The target is the molybdopterin synthase sulfur carrier subunit.

Target sequence: MAVEILYFAWVRQKVGKGAERIALPPGATDIAGLMAHLAAQSPGHAEAFAHGKQIRAAVNQEFVAPGHPVKDGDEVAFFPPVTGG

Starting antibody Fv, with heavy chain (HC) and light chain (LC) each numbered sequentially: VH: QVQLVQSGAEVKKPGASVKVSCKAFGYTSEFYNIHWVRQAPGQGLEWVGWILPGHDRTRYAQKFQGRVTMTRDTSISTAYMELSRLRSDDTAVYYCARSPHLSGPYFDSWGQGTMVTVSS VL: DIQMTQSPSSVSASVGDRVTIACQASQYDAKRFNWYQQRPGKAPQLLIYAASTLQSGVPSRFSGSGSGTDFTLTINSLQPEDFATYYCQQYVNGLYTFGGGTKLEIK

Computed backbone of the complex, before any changes:
């Protein structure tokens, strides 16, 4: 089971890459669980996700809440909140 | 206010390739992808694919898989579409269009179009 | 397999008329259903997105709606600049599909 991860803006800068494909871990059934898993992958991931409340997610190009399920083949994007233009 | 400006018309023979450019002027960001949509004379619109330039990710319509390559040069805000092994039924106006990658994929800005004529 | 049926393929109408254009989508997703206007010799332009939200600068005589797989574009009180071809478009599972178009001609 695998997902495509995209990182935008400061999340991308802290992680150190714009995209990655990862195996979906057995316990990561939603966005919150996936974020916890990603936070453990490197110091950059840990730094980015330390402020998880300041990170928005999208699944298959649609904005979602942290409880939204994640499944095999999903594209998951992480990005900061955008305000105004 | 973004403006997409495309390269000029092309006349090609069957079997050749064509590469069309799309340069963005005005506001842009890594959050936007560039789509290519074509229109044969007197026909409707047909989606070819997209590139997300900041991530160098692409997606192509199945019909074009293996014949189309989308690339970019982010230093000059330009996206490219190359279509190979041209046939007469590839004769069309090729448009580039911008869409937010996240939330509500819709084409909010369009280039002027590039006529590609494939004839023997 | 994603298919969109747009009707009618053409319609003749007079300035001031009300015109309705329909699209039937193979799957429901109002958030990802859009309408474009294409004037002769010009690129398409976004008219309505998310089924019913007017793009900035689009006159209020245009409206869109959708229920289930049925989506409509309505133009109240046609103006001379509205004679164009209209396309619906849907995004489903990574695919961008256009309707066949409706050519709106002056009677």
């Amino acid at each position: 089971m695998a997902v495509e991860i995209l990182y935008f803006a400061w999340v991308r800068q802290k992680v150190g890459k714009g995209a990655e494909r990862i195996a979906l871990p057995p316990g990561a059934t939603d966005i919150a669980g996936l974020m916890a898993h990603l936070a453990a992958q490197s110091p950059g991931h840990a730094e980015a996700f330390a402020h998880g409340k300041q990170i928005r997610a999208a699944v298959n190009q649609e904005f979602v809440a942290p409880g939204h399920p994640v499944k095999d083949g999903d594209e998951v994007a992480f990005f900061p909140p955008v305000t105004g233009g | 206010q973004v403006q997409l400006v495309q390269s000029g018309a092309e006349v090609k023979k069957p079997g050749a390739s064509v590469k069309v450019s799309c340069k963005a002027f005005g506001y842009t960001s890594e959050f936007y992808n560039i789509h290519w949509v074509r229109q044969a004379p007197g026909q409707g619109l047909e989606w070819v694919g997209w590139i997300l330039p900041g991530h160098d990710r692409t997606r192509y319509a199945q019909k074009f898989q293996g014949r189309v390559t989308m690339t970019r040069d982010t230093s000059i805000s330009t996206a490219y579409m190359e279509l190979s092994r041209l046939r007469s039924d590839d004769t069309a106006v090729y448009y580039c269009a911008r869409s937010p990658h996240l939330s509500g994929p819709y084409f909010d800005s369009w280039g002027q179009g590039t006529m590609v004529t494939v004839s023997s | 397999d994603i298919q969109m049926t747009q009707s009618p393929s053409s319609v003749s109408a007079s300035v001031g008329d009300r015109v309705t254009i329909a699209c039937q989508a193979s799957q429901y997703d109002a958030k990802r259903f859009n309408w474009y206007q294409q004037r002769p010799g010009k690129a398409p332009q976004l008219l309505i997105y998310a089924a019913s939200t007017l793009q900035s600068g689009v006159p209020s005589r245009f409206s869109g709606s959708g229920s289930g797989t049925d989506f409509t574009l309505t133009i109240n009180s046609l103006q001379p600049e509205d004679f164009a071809t209209y396309y619906c478009q849907q995004y489903v599972n990574g695919l961008y599909t256009f309707g066949g178009g409706t050519k709106l001609e002056i009677k």

Every structure and every effect on binding described here comes from computation, not experiment.

## Mutant 1: HC 30, HC 101, LC 91

Combining E to V at HC position 30, H to N at HC position 101 and Y to V at LC position 91 is a large predicted loss for binding. In the starting design, HC E30 contacts target F8, A9 and R12, HC H101 hydrogen-bonds to target Q61 and E75, and LC Y91 only grazes the target. The mutant cannot be placed reliably, and no single mutation can be blamed.

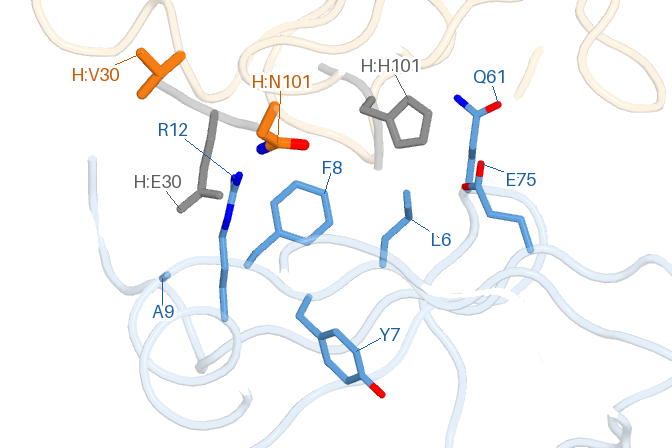
HC H101 to N and E30 to V, overlaid on the earlier pose near target F8, R12, Q61 and E75, with old side chains gray, new ones orange and target residues blue. These views use one predicted model apiece and draw its polar contacts as dashes; a bond that most other predictions lack is treated as absent in the text.

## Mutant 2: HC 101

Applied to the starting design, H to F at HC position 101 is predicted to be detrimental to binding. The phenyl ring packs against target L6, F8 and Q61, but the hydrogen bonds to Q61 and E75 disappear, and HC L102 loses contact with target F8. Extra nonpolar contact apparently does not repay these losses.

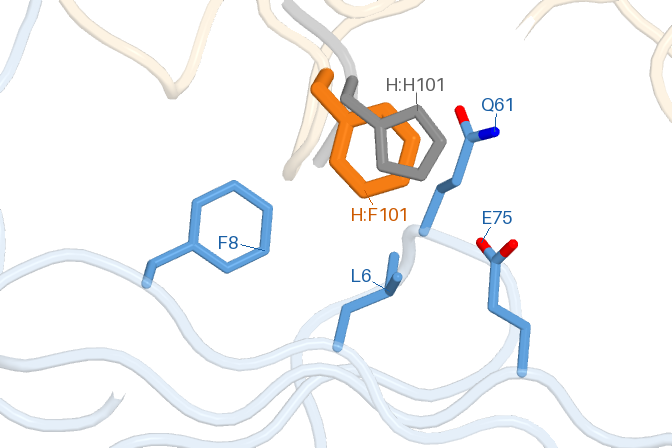
HC H101 to F beside target L6, F8, Q61 and E75.

## Mutant 3: HC 30

Evaluated alone, E to V at HC position 30 receives a strongly unfavorable prediction for binding. Glutamate rests against target F8, hydrogen-bonds to the A9 backbone and forms a salt bridge with R12. Valine yields no dependable pose, plausibly because its short, branched side chain has neither the reach nor the polar tip.

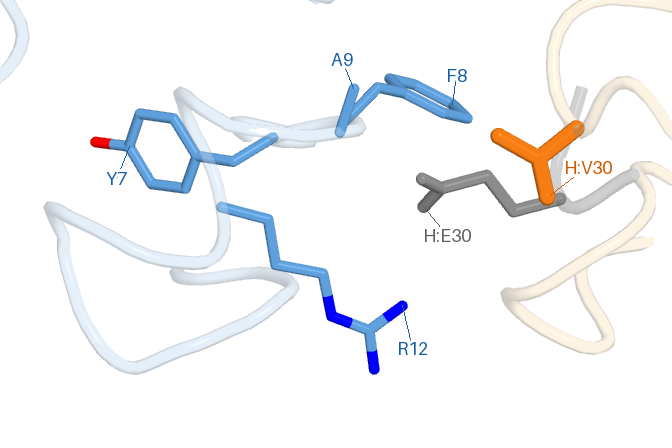
HC E30 to V beside target Y7, F8, A9 and R12.

## Mutant 4: HC 54, HC 101, LC 91

After G to Y at HC position 54, H to Y at HC position 101 and Y to A at LC position 91, predicted binding is on par with the best design so far, which stays in place. HC Y101 packs much as phenylalanine does but retains a hydrogen bond to target E75. Meanwhile, HC position 54 loses its backbone bond to target R12, HC R57 its salt bridge to target E4, and HC L102 its contact with target F8. Gains and losses may cancel.

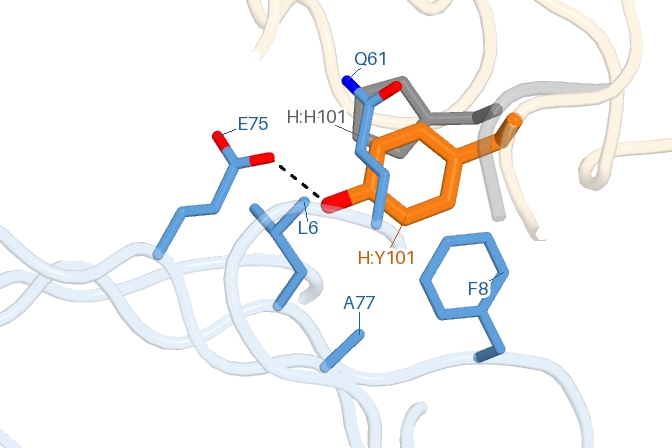
HC H101 to Y among target L6, F8, Q61 and E75.

## Mutant 5: HC 30

According to the prediction, the mutant with E to G at HC position 30 binds far worse than the best design so far. Glycine removes the side chain that meets target F8, A9 and R12, and the complex becomes uncertain. Since valine also fares badly, the missing glutamate is a likelier cause than crowding.

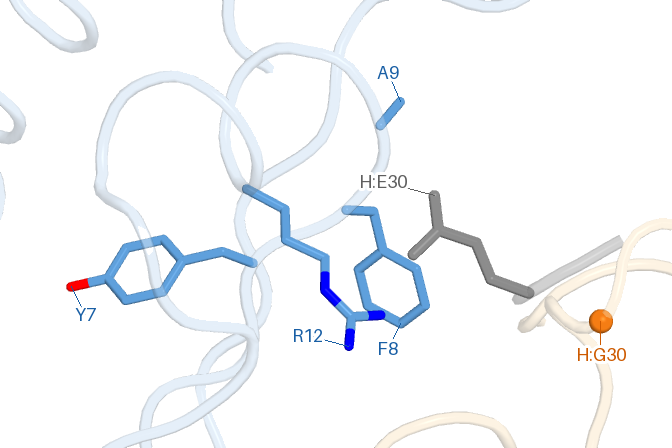
HC E30 to G, overlaid on the earlier pose near target F8, A9 and R12.

## Mutant 6: HC 103

With S to L at HC position 103, affinity is expected to fall sharply. Serine lies against target F63, and leucine would ordinarily suit an aromatic neighbor, yet no reliable binding mode emerges. The contacts do not explain this result.

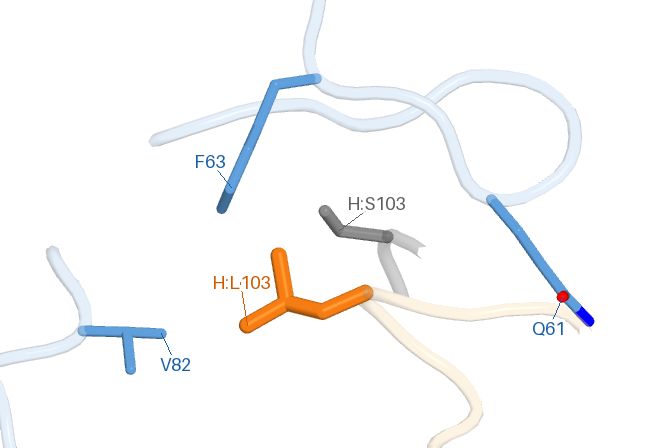
HC S103 to L near target Q61, F63 and V82.

## Mutant 7: HC 30, HC 31, LC 96

Together, E to G at HC position 30, F to M at HC position 31 and Y to F at LC position 96 are a large computed loss for binding. Beforehand, HC F31 sits against target F8 and F79, and LC Y96 brushes target Q61; their replacements cannot be located with confidence. The glycine mutation is very damaging alone, so little can be concluded about the others.

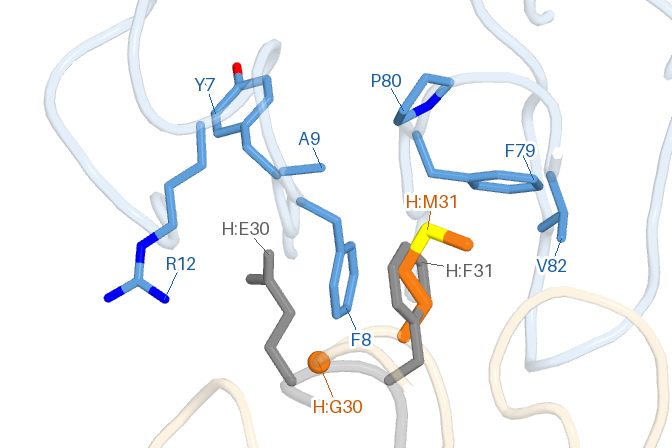
HC F31 to M and E30 to G near target F8, A9, R12 and F79.

## Mutant 8: HC 54, 55, 103 and LC 32

Applied together, G to D at HC position 54, H to W at HC position 55, S to W at HC position 103 and R to V at LC position 32 are predicted to be highly detrimental. HC H55 normally fits against target L6, F8 and G18 and hydrogen-bonds to the Y7 backbone, while LC R32 pairs with target E62. Tryptophan may crowd the first site and valine cannot form the salt bridge, but without a trustworthy pose the cause remains open.

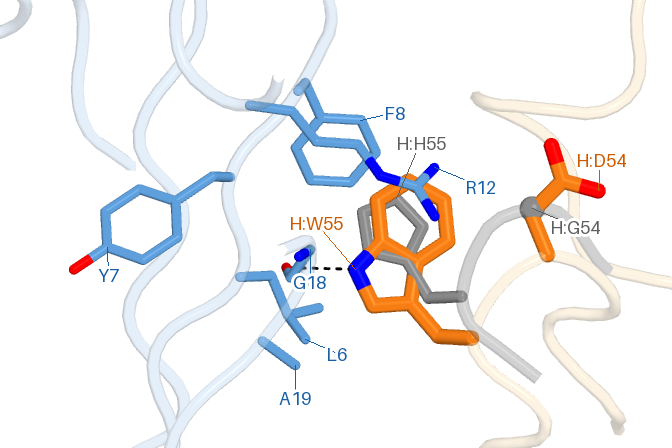
HC H55 to W and G54 to D near target L6, Y7, F8 and R12.

## Mutant 9: HC 31

For F to R at HC position 31, the computed verdict on binding is strongly unfavorable. Phenylalanine forms an aromatic cluster with target F8 and F79, whereas the arginine mutant has no well-defined placement. Burying a charge on this nonpolar patch is probably costly.

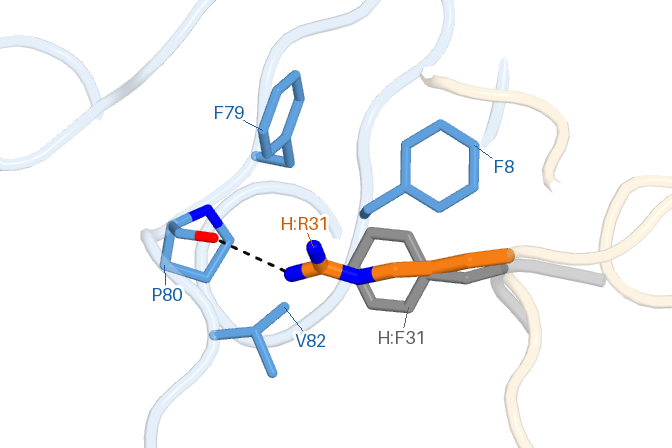
HC F31 to R beside target F8, F79, P80 and V82.

## Mutant 10: HC 57, 103, 105

After R to F at HC position 57, S to A at HC position 103 and P to T at HC position 105, modelled binding is worse than that of the best design so far. HC F57 lies against target E4 and L6 but forfeits the salt bridges to E4 and E75. HC A103 only skims target F63, HC T105 makes no lasting contact, and LC R32 loses its packing against target E62. The missing positive charge is a plausible cause, though not isolated.

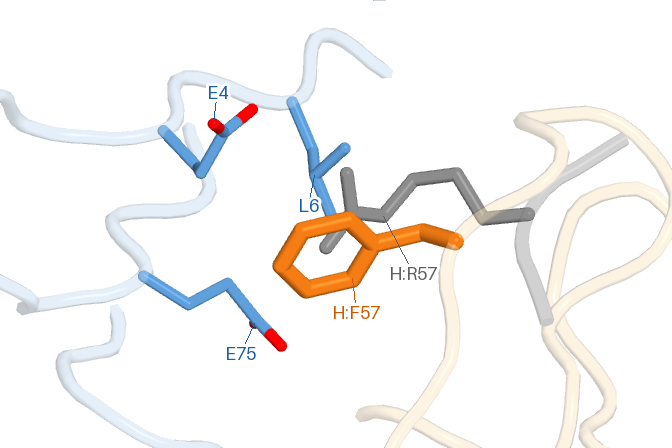
HC R57 to F beside target E4, L6 and E75.

## Mutant 11: HC 100

According to the prediction, the mutant with P to F at HC position 100 binds better than the best design so far. Proline has no stable contact, whereas phenylalanine reaches target G84 in the C-terminal tail, and LC R32 gains a hydrogen bond to the target N60 backbone. Both the added surface and release of proline's constraint on the loop may contribute. This mutation is carried forward.

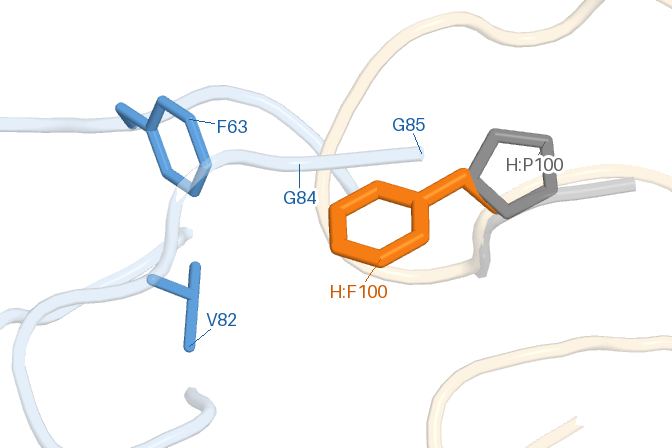
HC P100 to F near target F63, V82, G84 and G85.

## Mutant 12: HC 57, 102, 103

With R to K at HC position 57, L to F at HC position 102 and S to R at HC position 103, affinity is expected to increase. HC K57 preserves the salt bridges to target E4 and E75. HC F102 keeps leucine's contacts with target F8, F63 and F79 and adds A58, Q61 and A77. HC R103 still meets target F63 and now bonds backbone to backbone with Q61.

Fuller packing and backbone pairing seem to outweigh the loss of LC polar contacts with target N60, Q61 and E62, although the credit cannot be divided. All three mutations enter the best design so far.

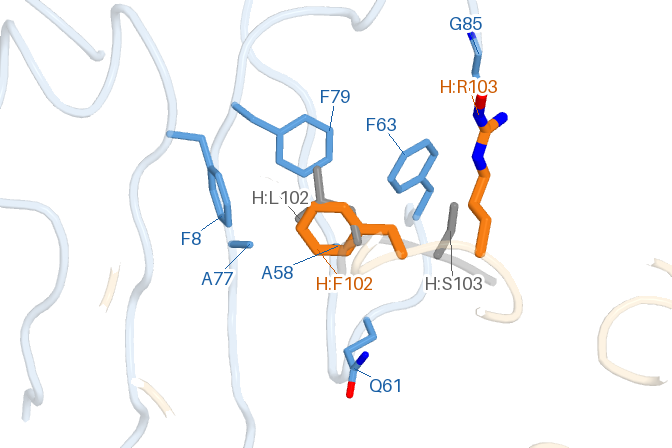
HC L102 to F and S103 to R among target F8, A58, Q61, F63 and F79.

## Mutant 13: HC 31, 55, 102 and LC 32

Combining F to R at HC position 31, H to L at HC position 55, F to Y at HC position 102 and R to E at LC position 32 is a large predicted loss for binding. No convincing complex results. In the previous geometry, HC R31 and Y102 would bring polar groups to target F8 and F79, HC L55 would lack a hydrogen-bonding side chain, and LC E32 would face the like-charged target E62. Only HC R31 has been examined alone, and it may suffice to explain the loss.

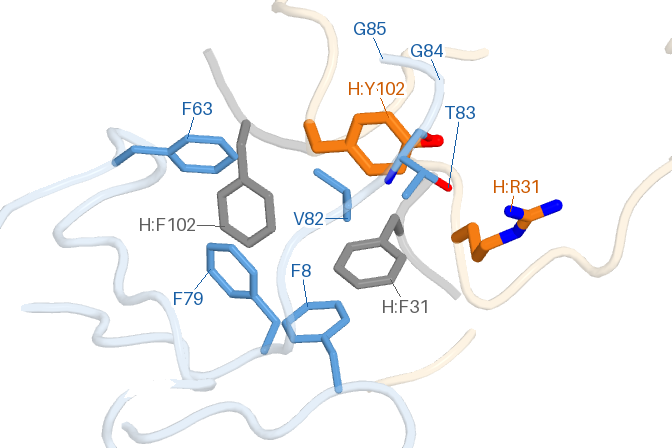
HC F102 to Y and F31 to R, overlaid on the earlier pose near target F8, F63, F79 and V82.

## Mutant 14: HC 100, 101, 102

Applied to the HC, F to R at position 100, H to F at position 101 and F to I at position 102 are predicted to be highly detrimental to binding. HC R100 loses the light contact with target F63 and V82, HC F101 again gives up the hydrogen bonds to target Q61 and E75, and HC I102 no longer reaches target F8 or A77. The loop probably suffers from losing polar anchoring and packing together.

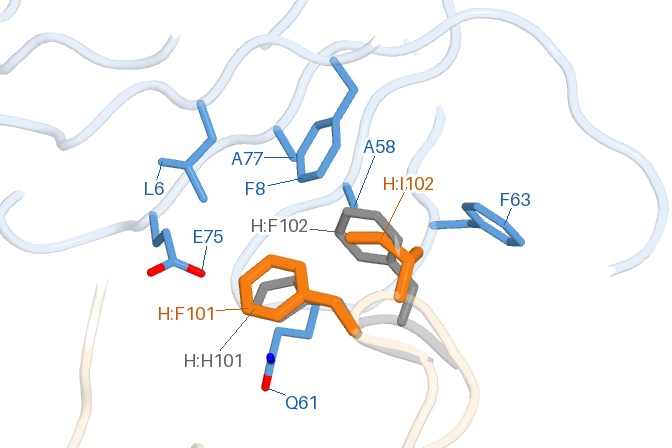
HC F102 to I and H101 to F among target F8, Q61, E75 and A77.

## Mutant 15: HC 57, 103 and LC 32, 91

Evaluated together, K to N at HC position 57, R to F at HC position 103, R to Y at LC position 32 and Y to M at LC position 91 receive an unfavorable prediction. HC N57 hydrogen-bonds to target E4 and LC Y32 rests on target E62, but their predecessors' salt bridges are gone. HC F103 and LC M91 make packing contacts but lose hydrogen bonds to target Q61. New contacts from HC W50 and LC N93 apparently cannot compensate.

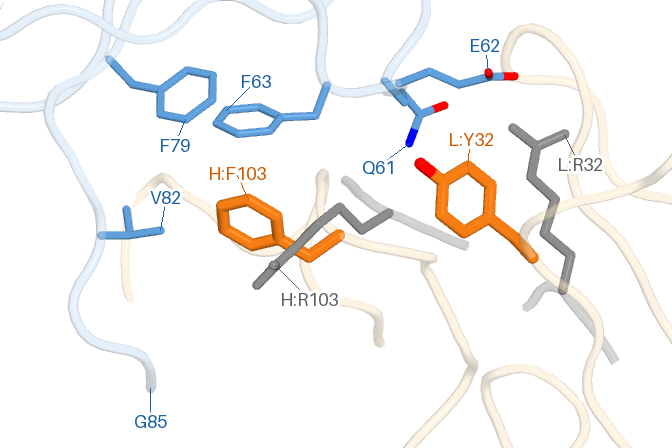
HC R103 to F and LC R32 to Y near target Q61, E62, F63 and V82.

## Mutant 16: HC 29, 54 and LC 29, 96

After S to F at HC position 29, G to S at HC position 54, D to S at LC position 29 and Y to L at LC position 96, predicted binding is better than that of the best design so far. HC S54 retains the backbone hydrogen bond to target R12, and the other new residues make no persistent contact.

Elsewhere, HC F31 gains target A9 but loses F79, HC N33 hydrogen-bonds to target Q61, and HC F100 settles against target V82. HC E30 loses its salt bridge to target R12, and HC K57 its contact with target L6. The benefit may be indirect, since the contacts do not identify its source. All four mutations are kept.

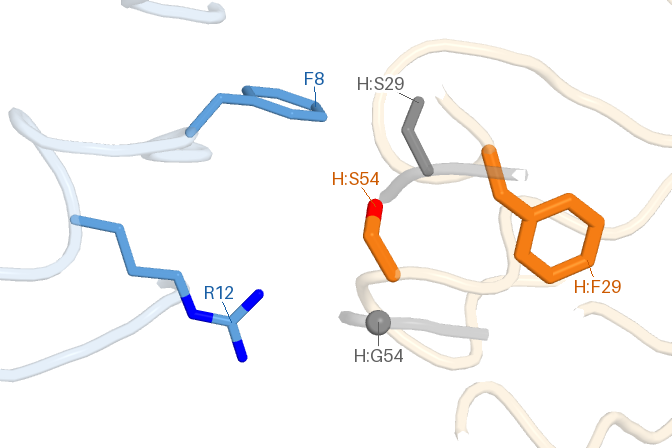
HC G54 to S and S29 to F with target F8 and R12.

## What the target asks of a binder

Mutant 16, which inherits the mutations of mutants 11 and 12, is the best design overall and is predicted to bind far better than the start, with a confidently modelled interface.

Final sequence: VH: QVQLVQSGAEVKKPGASVKVSCKAFGYTFEFYNIHWVRQAPGQGLEWVGWILPSHDKTRYAQKFQGRVTMTRDTSISTAYMELSRLRSDDTAVYYCARSFHFRGPYFDSWGQGTMVTVSS VL: DIQMTQSPSSVSASVGDRVTIACQASQYSAKRFNWYQQRPGKAPQLLIYAASTLQSGVPSRFSGSGSGTDFTLTINSLQPEDFATYYCQQYVNGLLTFGGGTKLEIK

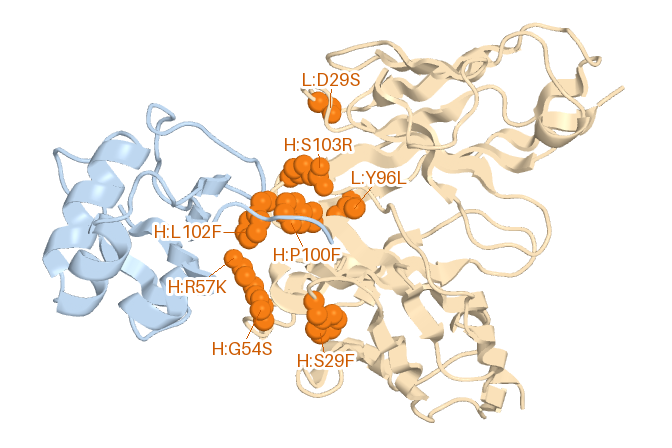
The final complex, with the target pale blue, the binder pale orange and side chains that differ from the start as orange spheres.

The predictions favor an aromatic core over target F8, F79 and V82, supplied by phenylalanines at HC positions 31, 100 and 102. Around it, they favor positive charges facing the target's glutamates: lysine or arginine at HC 57 for target E4 and E75, and arginine at LC 32 for target E62. The evidence for these charges and for HC F102 comes only from combined mutations.

Hydrogen bonds complete the preferred interface. Glutamate is favored at HC 30, perhaps more for its contacts with target F8 and the A9 backbone than for the salt bridge, which the final design lacks. HC 101 suits a ring that can hydrogen-bond to target E75, either histidine or possibly tyrosine. HC H55 bonds to the backbone of target Y7 and G18, and the backbone of HC 102 to 104 pairs with that of target Q61 and F63.

The predictions disfavor valine or glycine at HC 30, arginine at HC 31, phenylalanine at HC 101 and leucine at HC 103. Added hydrophobic bulk appears most useful where it extends the core while sparing the polar anchors around it.